# Reshaping an antibody against a DUF3606 protein

The target, a DUF3606 domain-containing protein from Comamonadaceae: MIHPQDSERSSRKERIDLSHDYAVCAWARHFNVSEKKVKEAVAAVGDDADRVREHLQKASPRSERPSSH

The starting antibody Fv: VH: QVQLVQSGAEVKKPGASVKVSCKAFGYSSTLYFIHWVRQAPGQGLEWVGWIFIGDGLIRYAQKFQGRVTMTRDTSISTAYMELSRLRSDDTAVYYCARHELYVLEPYLIYWGQGTMVTVSS VL: DIQMTQSPSSVSASVGDRVTIACQASQSVSSNLNWYQQRPGKAPQLLIYKASSLQSGVPSRFSGSGSGTDFTLTINSLQPEDFATYYCQQDKSSSFTFGGGTKLEIK

In silico complex, binder last:
Amino acid sequence: MIHPQDSERSSRKERIDLSHDYAVCAWARHFNVSEKKVKEAVAAVGDDADRVREHLQKASPRSERPSSH
Amino acid sequence: QVQLVQSGAEVKKPGASVKVSCKAFGYSSTLYFIHWVRQAPGQGLEWVGWIFIGDGLIRYAQKFQGRVTMTRDTSISTAYMELSRLRSDDTAVYYCARHELYVLEPYLIYWGQGTMVTVSS
Amino acid sequence: DIQMTQSPSSVSASVGDRVTIACQASQSVSSNLNWYQQRPGKAPQLLIYKASSLQSGVPSRFSGSGSGTDFTLTINSLQPEDFATYYCQQDKSSSFTFGGGTKLEIK
Repeated sequence: MIHPQDSERSSRKERIDLSHDYAVCAWARHFNVSEKKVKEAVAAVGDDADRVREHLQKASPRSERPSSH
Repeated sequence: QVQLVQSGAEVKKPGASVKVSCKAFGYSSTLYFIHWVRQAPGQGLEWVGWIFIGDGLIRYAQKFQGRVTMTRDTSISTAYMELSRLRSDDTAVYYCARHELYVLEPYLIYWGQGTMVTVSS
Repeated sequence: DIQMTQSPSSVSASVGDRVTIACQASQSVSSNLNWYQQRPGKAPQLLIYKASSLQSGVPSRFSGSGSGTDFTLTINSLQPEDFATYYCQQDKSSSFTFGGGTKLEIK
């Protein structure tokens, strides 16, 4: 089921800000990668958070959740 | 619409602690920071610190290291600032303010109404 | 922590005047400098972000300039509602700092 918040959020362009030290730190923690990898990803695919997330997932794919039906 | 609502005014004696709350309305993501900024009567703005709501990462101004603790409860969209070993020069209005992680636009647009904390004998 | 020094601490001016307020950082903050207006008894309101970008709803008579360590807020053709206190604030560092403020008073 698609929630209204998901639809509203998808209409907004999320960008990664590399000009603020605290923001780079928060993004690296959010993606669970190093700050260096965040900066490299932005250099490769630009600052769109969805594109950066996709880039980081290709480079280091992760397993599915432990519990599933 | 984003709103920040703070707890009510507090009167404390020197040596006590105070805990001020800041509840965020109108936003479902946890990818934001809550900042605490204080202002003594007739004085300028003084940044106290921030907490990232997503994972609890904190930063405090050096002046407050060892006396301030910032926490959050994401289940009720509320951030807290606790200041210990209060003294009279901690008397101020304490504001919370919010900025979002993934927006390149201005960050401290949304401010709470302020909480007056008075420290006196 | 990066120190922010504002000058002057106060200025008297008349409606219609042009006023400039300076802000200096103890080390480079690149363009990560914001300007706030605060009216008595109110929370601060953002005017300028990233040194020169005007926040939505802020009149075009406000402008910001500078980068590195030296920044200026300019108010052209002062209006009665502009008499307030103005603060610069850096967010380059993870530890934010405000300038000491500049009180703009009616002459």

The site combined a polar target loop, Glu14 to His20, with a helix running from Asp21 to His30. Antibody aromatic rings surrounded target Tyr22, while the heavy chain's CDR-H3 spanned loop and helix.

Antibody residues are labelled heavy or light and numbered sequentially along each chain. All structures and outcomes here came from computational prediction, with nothing measured at the bench. Each mutant was built on the current lead, initially the starting antibody, and compared with it.

## Heavy Tyr27 to Arg, heavy Leu57 to Phe, light Asp91 to Glu

These replacements left the predicted grip about as it was. Heavy Phe57 reached beyond target Arg29 to Cys25 and Ala26, light Glu91 still hydrogen-bonded to target His20, and heavy 27 stayed off the interface. The extra contact brought no net benefit.

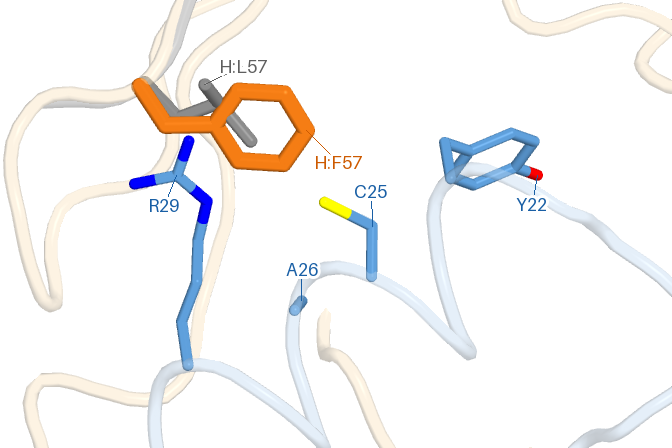
Heavy Leu57 to Phe near target Cys25, Ala26 and Arg29, with the old side chain gray, the new orange and the target blue. Each close-up shows one of several predicted models, with close polar atoms joined by dashes; some don't hold up in repeat predictions, and the text doesn't count them.

## Heavy Phe33 to Ile, heavy Tyr102 to Arg

The predicted binding outcome for this pair was a loss. Heavy Ile33 only grazed target Tyr22, where phenylalanine had packed. Heavy Arg102 gained a salt bridge to target Glu14 but lost Trp27 and a backbone bond to Arg15. The charge pair apparently could not compensate.

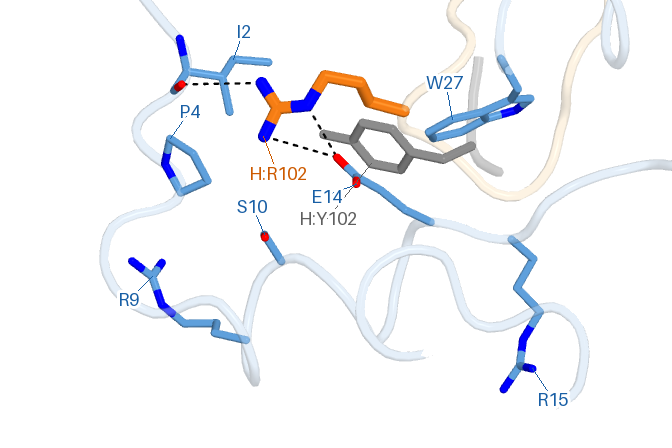
Heavy Tyr102 to Arg near target Glu14, Arg15 and Trp27.

## Heavy Ser29 to Arg, heavy Leu101 to Ala, heavy Tyr107 to Ala

This mutant impaired predicted binding. Heavy Leu101 had covered target Ala23, Ala26 and Trp27; alanine offered only a backbone bond to Trp27. Heavy Ala107 lost target Asp17 and His20, and heavy Arg29 merely brushed target Glu14. The short alanines probably left too much surface uncovered.

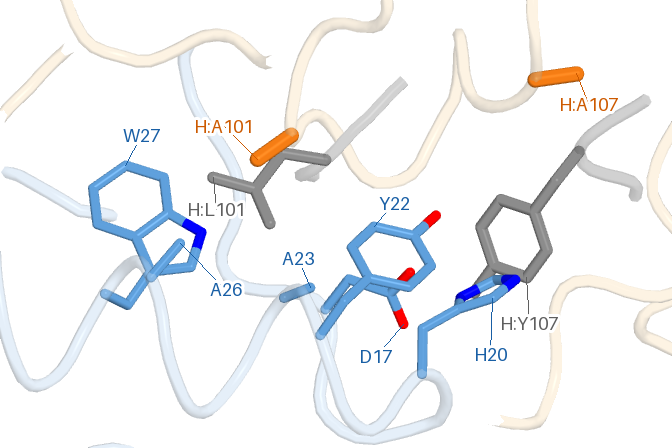
Heavy Leu101 and Tyr107 to Ala near target Asp17, His20 and Trp27.

## Heavy Ser28 to Gly, heavy Ser29 to Val

The resulting antibody was a looser predicted binder than the current lead. Neither serine had held the target, and heavy Val29 scarcely reached target Arg9. Elsewhere, heavy His99 lost its hydrogen bond to target Tyr22, though the local contacts did not explain why.

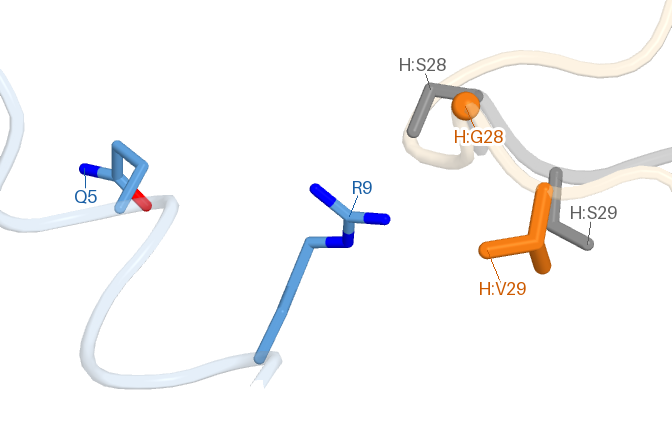
Heavy Ser28 to Gly and Ser29 to Val near target Gln5 and Arg9.

## Heavy Gly54 to Asp, heavy His99 to Asn, light Ser94 to Leu

Versus the current lead, this mutant was predicted to bind better, and it took over. Heavy Asp54 added a hydrogen bond to target His30. Heavy Asn99 kept the bond to target Tyr22 without histidine's packing. Light Leu94 traded a bond to the target backbone for packing against Asp21 and Tyr22. Any of the three could have helped.

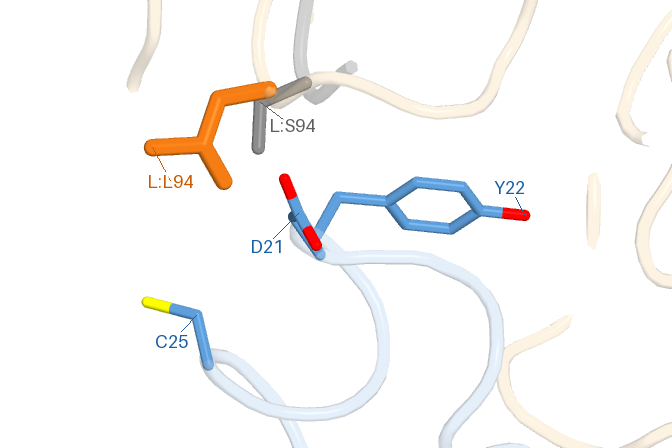
Light Ser94 to Leu near target Asp21, Tyr22 and Cys25.

## Heavy Val103 to Lys, heavy Pro106 to Tyr, light Ser93 to Asn

The outcome for modelled engagement was a loss. Heavy Val103 had paired backbones with target Arg15 and rested against Arg15 and Asp17; lysine did neither. Heavy Tyr106 lay across target His20 and the helix, and the antibody shifted, perhaps to accommodate the ring. Light 93 remained peripheral.

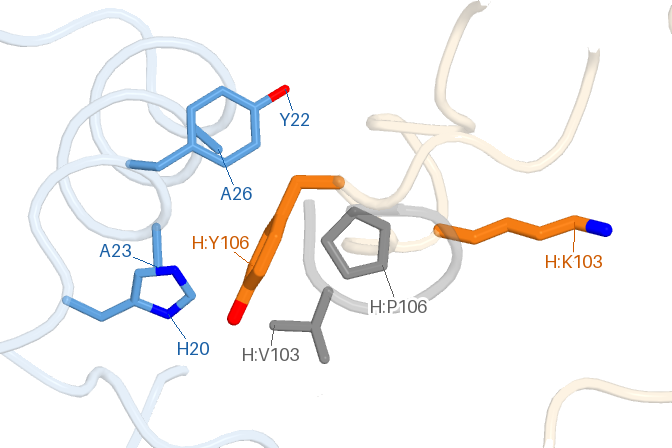
Heavy Pro106 to Tyr and Val103 to Lys near target His20 and Tyr22, with the old binder overlaid on the new pose.

## Heavy Tyr102 to Trp, heavy Pro106 to Leu, light Asp91 to Gly

These replacements greatly loosened the predicted grip. Previously, heavy Tyr102 had touched target Glu14 and Trp27, heavy Pro106's backbone had bonded to target Tyr22, and light Asp91 to target His20. Glycine cannot supply that last side-chain bond, but the new complex was too uncertain to interpret.

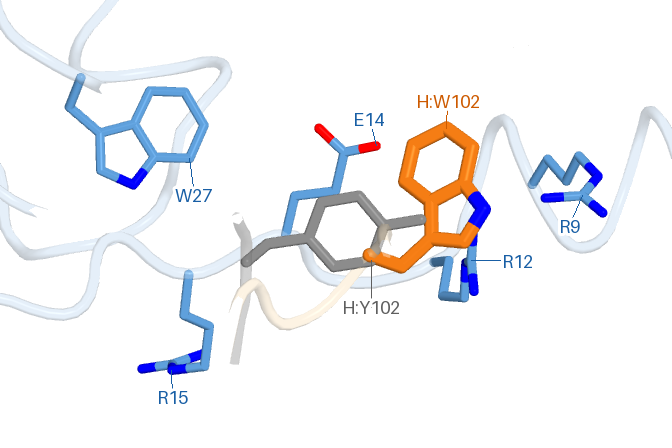
Heavy Tyr102 to Trp, overlaid on the earlier pose, near target Glu14 and Trp27.

## Heavy Leu104 to Pro, heavy Pro106 to Asn

Against the current lead, the predicted binding outcome was a gain, and both replacements were kept. Heavy Asn106 retained the backbone bond to target Tyr22 and added a hydrogen bond to Asp17. Heavy Pro104 gave up target Arg12, while heavy Tyr102 and Tyr107 picked up target Ala49 and His20, respectively. Moving the rigid proline may have seated the loop better.

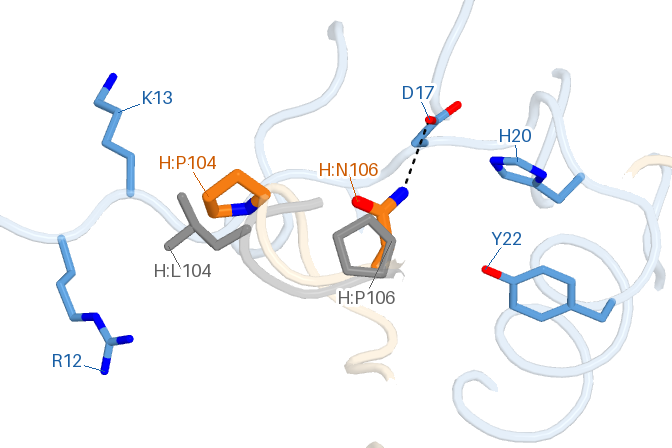
Heavy Leu104 to Pro and Pro106 to Asn near target Arg12, Asp17 and Tyr22.

## Heavy Ser28 to Thr, heavy Tyr102 to Phe

This pair hardly moved predicted binding and was not kept. Heavy Phe102 lost target Ala49 but still lay against Glu14 and Trp27, suggesting that the ring mattered more than its hydroxyl. Heavy 28 remained out of contact.

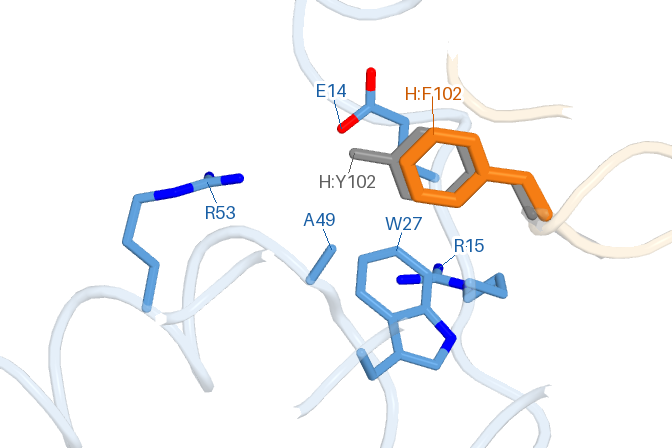
Heavy Tyr102 to Phe near target Glu14, Trp27 and Ala49.

## Heavy Asn99 to Glu, heavy Leu101 to Pro, heavy Asn106 to Arg

This mutant was about as tight a predicted binder as the current lead, which stayed. Heavy Glu99 lost target Tyr22, and heavy Pro101 left the helix. In a shifted pose, heavy Arg106 formed a salt bridge with target Glu14 and contacted Asp17, possibly offsetting those losses.

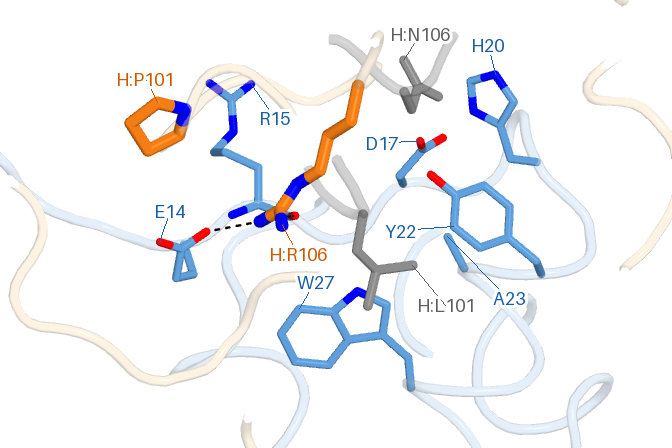
Heavy Asn106 to Arg and Leu101 to Pro near target Glu14, Asp17 and Trp27.

## Heavy Pro104 to Ser, heavy Asn106 to Pro, heavy Leu108 to Ser

Versus the current lead, this mutant was predicted to bind about equally well and was set aside. Heavy 104 and 108 made no steady contact before or after. Heavy 106 lost its bonds to target Asp17 and Tyr22, so these seemed dispensable here.

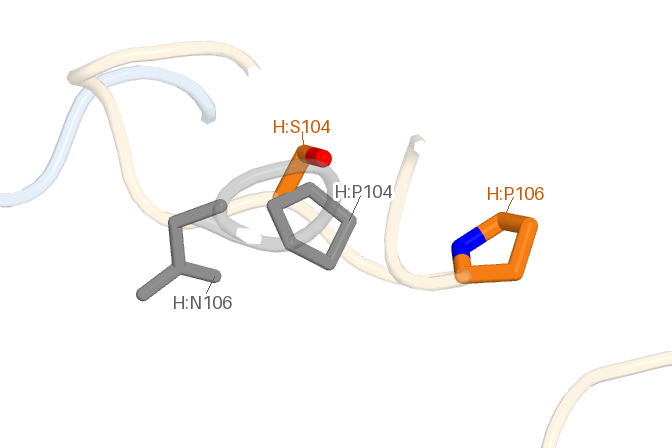
Heavy Asn106 to Pro and Pro104 to Ser, with the old binder overlaid on the new pose and no target residue nearby.

## Heavy Leu57 to Phe, heavy Leu101 to Pro, light Phe96 to Leu

The outcome for modelled engagement was a large loss. Both heavy leucines had rested on the target helix, and light Phe96 on target Tyr22. Disturbing several hydrophobic contacts together may have been too much, but no reliable pose emerged to show it.

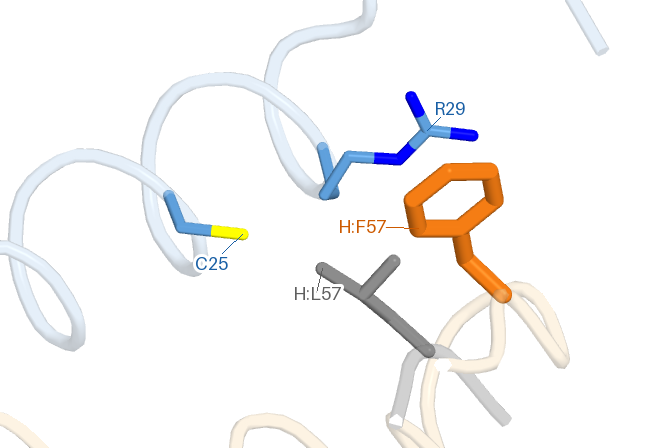
Heavy Leu57 to Phe near target Cys25 and Arg29.

## Heavy Asp55 to Asn, heavy Leu57 to Asp, heavy Val103 to Asp

These replacements sharply loosened the predicted grip. The salt bridge to target Arg29 moved from heavy 55 to heavy 57, replacing leucine's packing, and the pose changed. Heavy Asp103 lost valine's hold on target Arg15 and Asp17, perhaps repelled by the latter's negative charge.

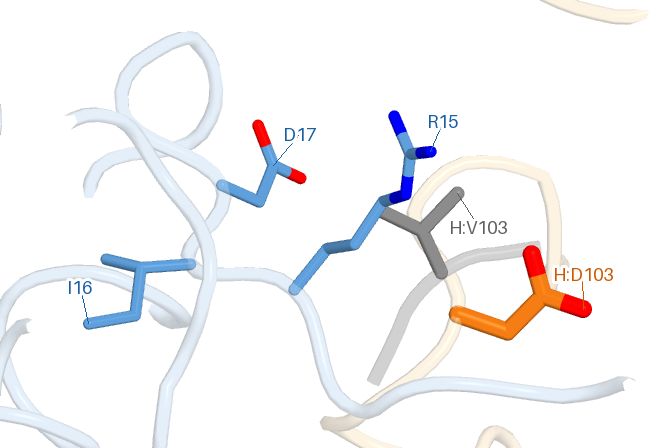
Heavy Val103 to Asp near target Arg15, Ile16 and Asp17.

## Heavy Tyr27 to Ile, heavy Leu101 to Phe, heavy Asn106 to Tyr

The predicted binding outcome was a large loss. Heavy Tyr106 exchanged hydrogen bonds for packing against target His20, Tyr22 and Ala23, again in a displaced pose. Heavy Phe101 abandoned leucine's patch and only skimmed target His30, while heavy 27 stayed unengaged. The rings probably fitted poorly.

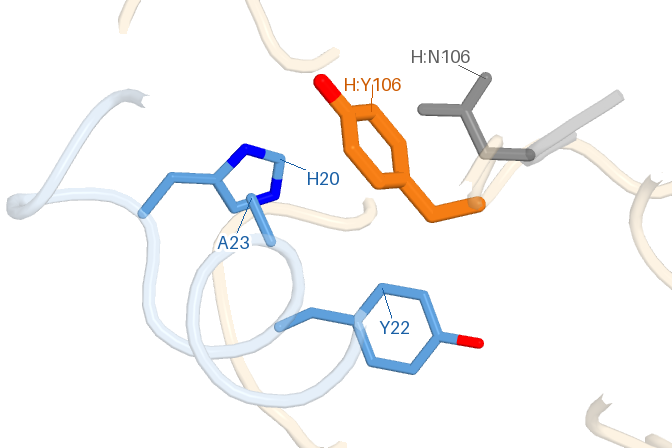
Heavy Asn106 to Tyr near target His20, Tyr22 and Ala23, with the old binder overlaid on the new pose.

## Heavy Asp55 to Val, heavy Glu105 to Asp, light Ser93 to Phe

This mutant improved predicted binding and became the current lead. Heavy Val55 replaced the salt bridge to target Arg29 with packing, which arginine's long side chain allows. Heavy 105 remained out of contact and light 93 marginal. Other residues gained contact with target Cys25 and His30, suggesting a snugger fit along the helix.

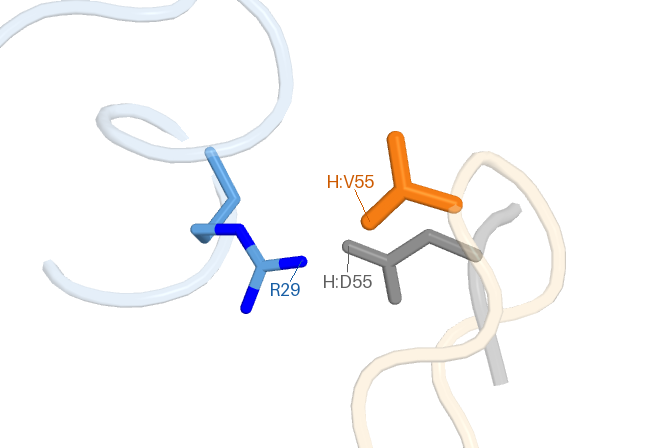
Heavy Asp55 to Val near target Arg29.

## Heavy Val103 to Gln, light Asp91 to Glu

The result was about as tight a predicted binder as the current lead, which stayed. Heavy Gln103 preserved the backbone pairing with target Arg15 and added a bond to Ile16's backbone. Light Glu91 still bonded to target His20, so both positions apparently kept their roles.

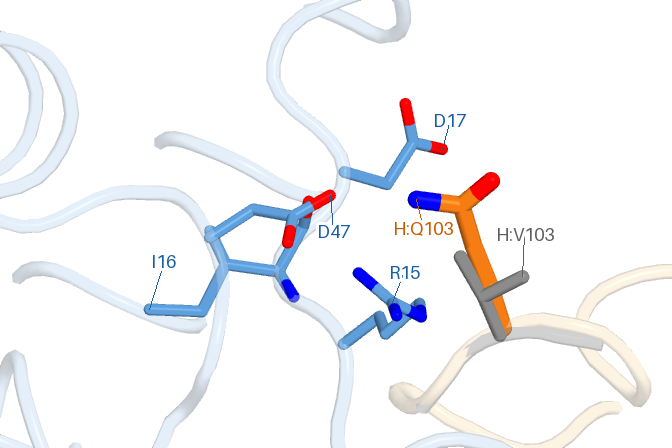
Heavy Val103 to Gln near target Arg15, Ile16 and Asp17.

## The final design

The best design overall: VH: QVQLVQSGAEVKKPGASVKVSCKAFGYSSTLYFIHWVRQAPGQGLEWVGWIFIDVGLIRYAQKFQGRVTMTRDTSISTAYMELSRLRSDDTAVYYCARNELYVPDNYLIYWGQGTMVTVSS VL: DIQMTQSPSSVSASVGDRVTIACQASQSVSSNLNWYQQRPGKAPQLLIYKASSLQSGVPSRFSGSGSGTDFTLTINSLQPEDFATYYCQQDKFLSFTFGGGTKLEIK

It carried heavy Asp54, Val55, Asn99, Pro104, Asp105 and Asn106, plus light Phe93 and Leu94. Its predicted binding was far better than the starting antibody's, with a confidently modelled interface.

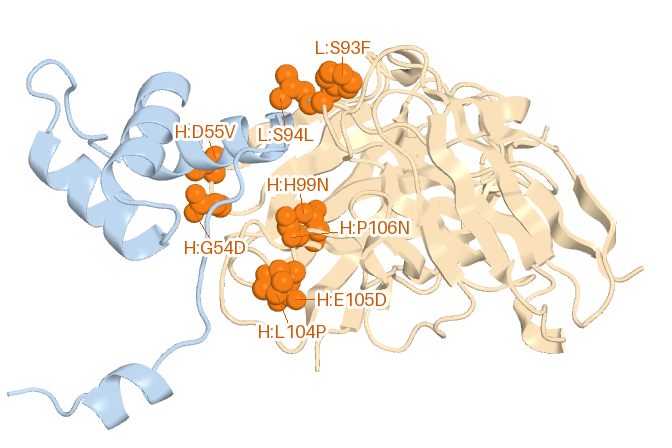
The final complex, with the target pale blue, the antibody pale orange and changed side chains as orange spheres.

## What this target wants

The predictions favored aromatic rings around target Tyr22, from heavy Phe33, heavy Trp50 and light Phe96. Along the helix, they favored aliphatic side chains at heavy 55, 57 and 101 and light 94, plus Tyr or Phe at heavy 102 against target Trp27.

The preferred polar contacts joined heavy Asp54 to target His30, heavy Asn99 to target Tyr22, an acid at light 91 to target His20, and light Lys92 to target Asp21. Uncharged Val or Gln at heavy 103 preserved backbone pairing with target Arg15.

The predictions argued against charge at heavy 103, Tyr or Leu at heavy 106, and stripping rings from around target Tyr22. Because every mutant combined replacements, these single-position preferences remain inferences.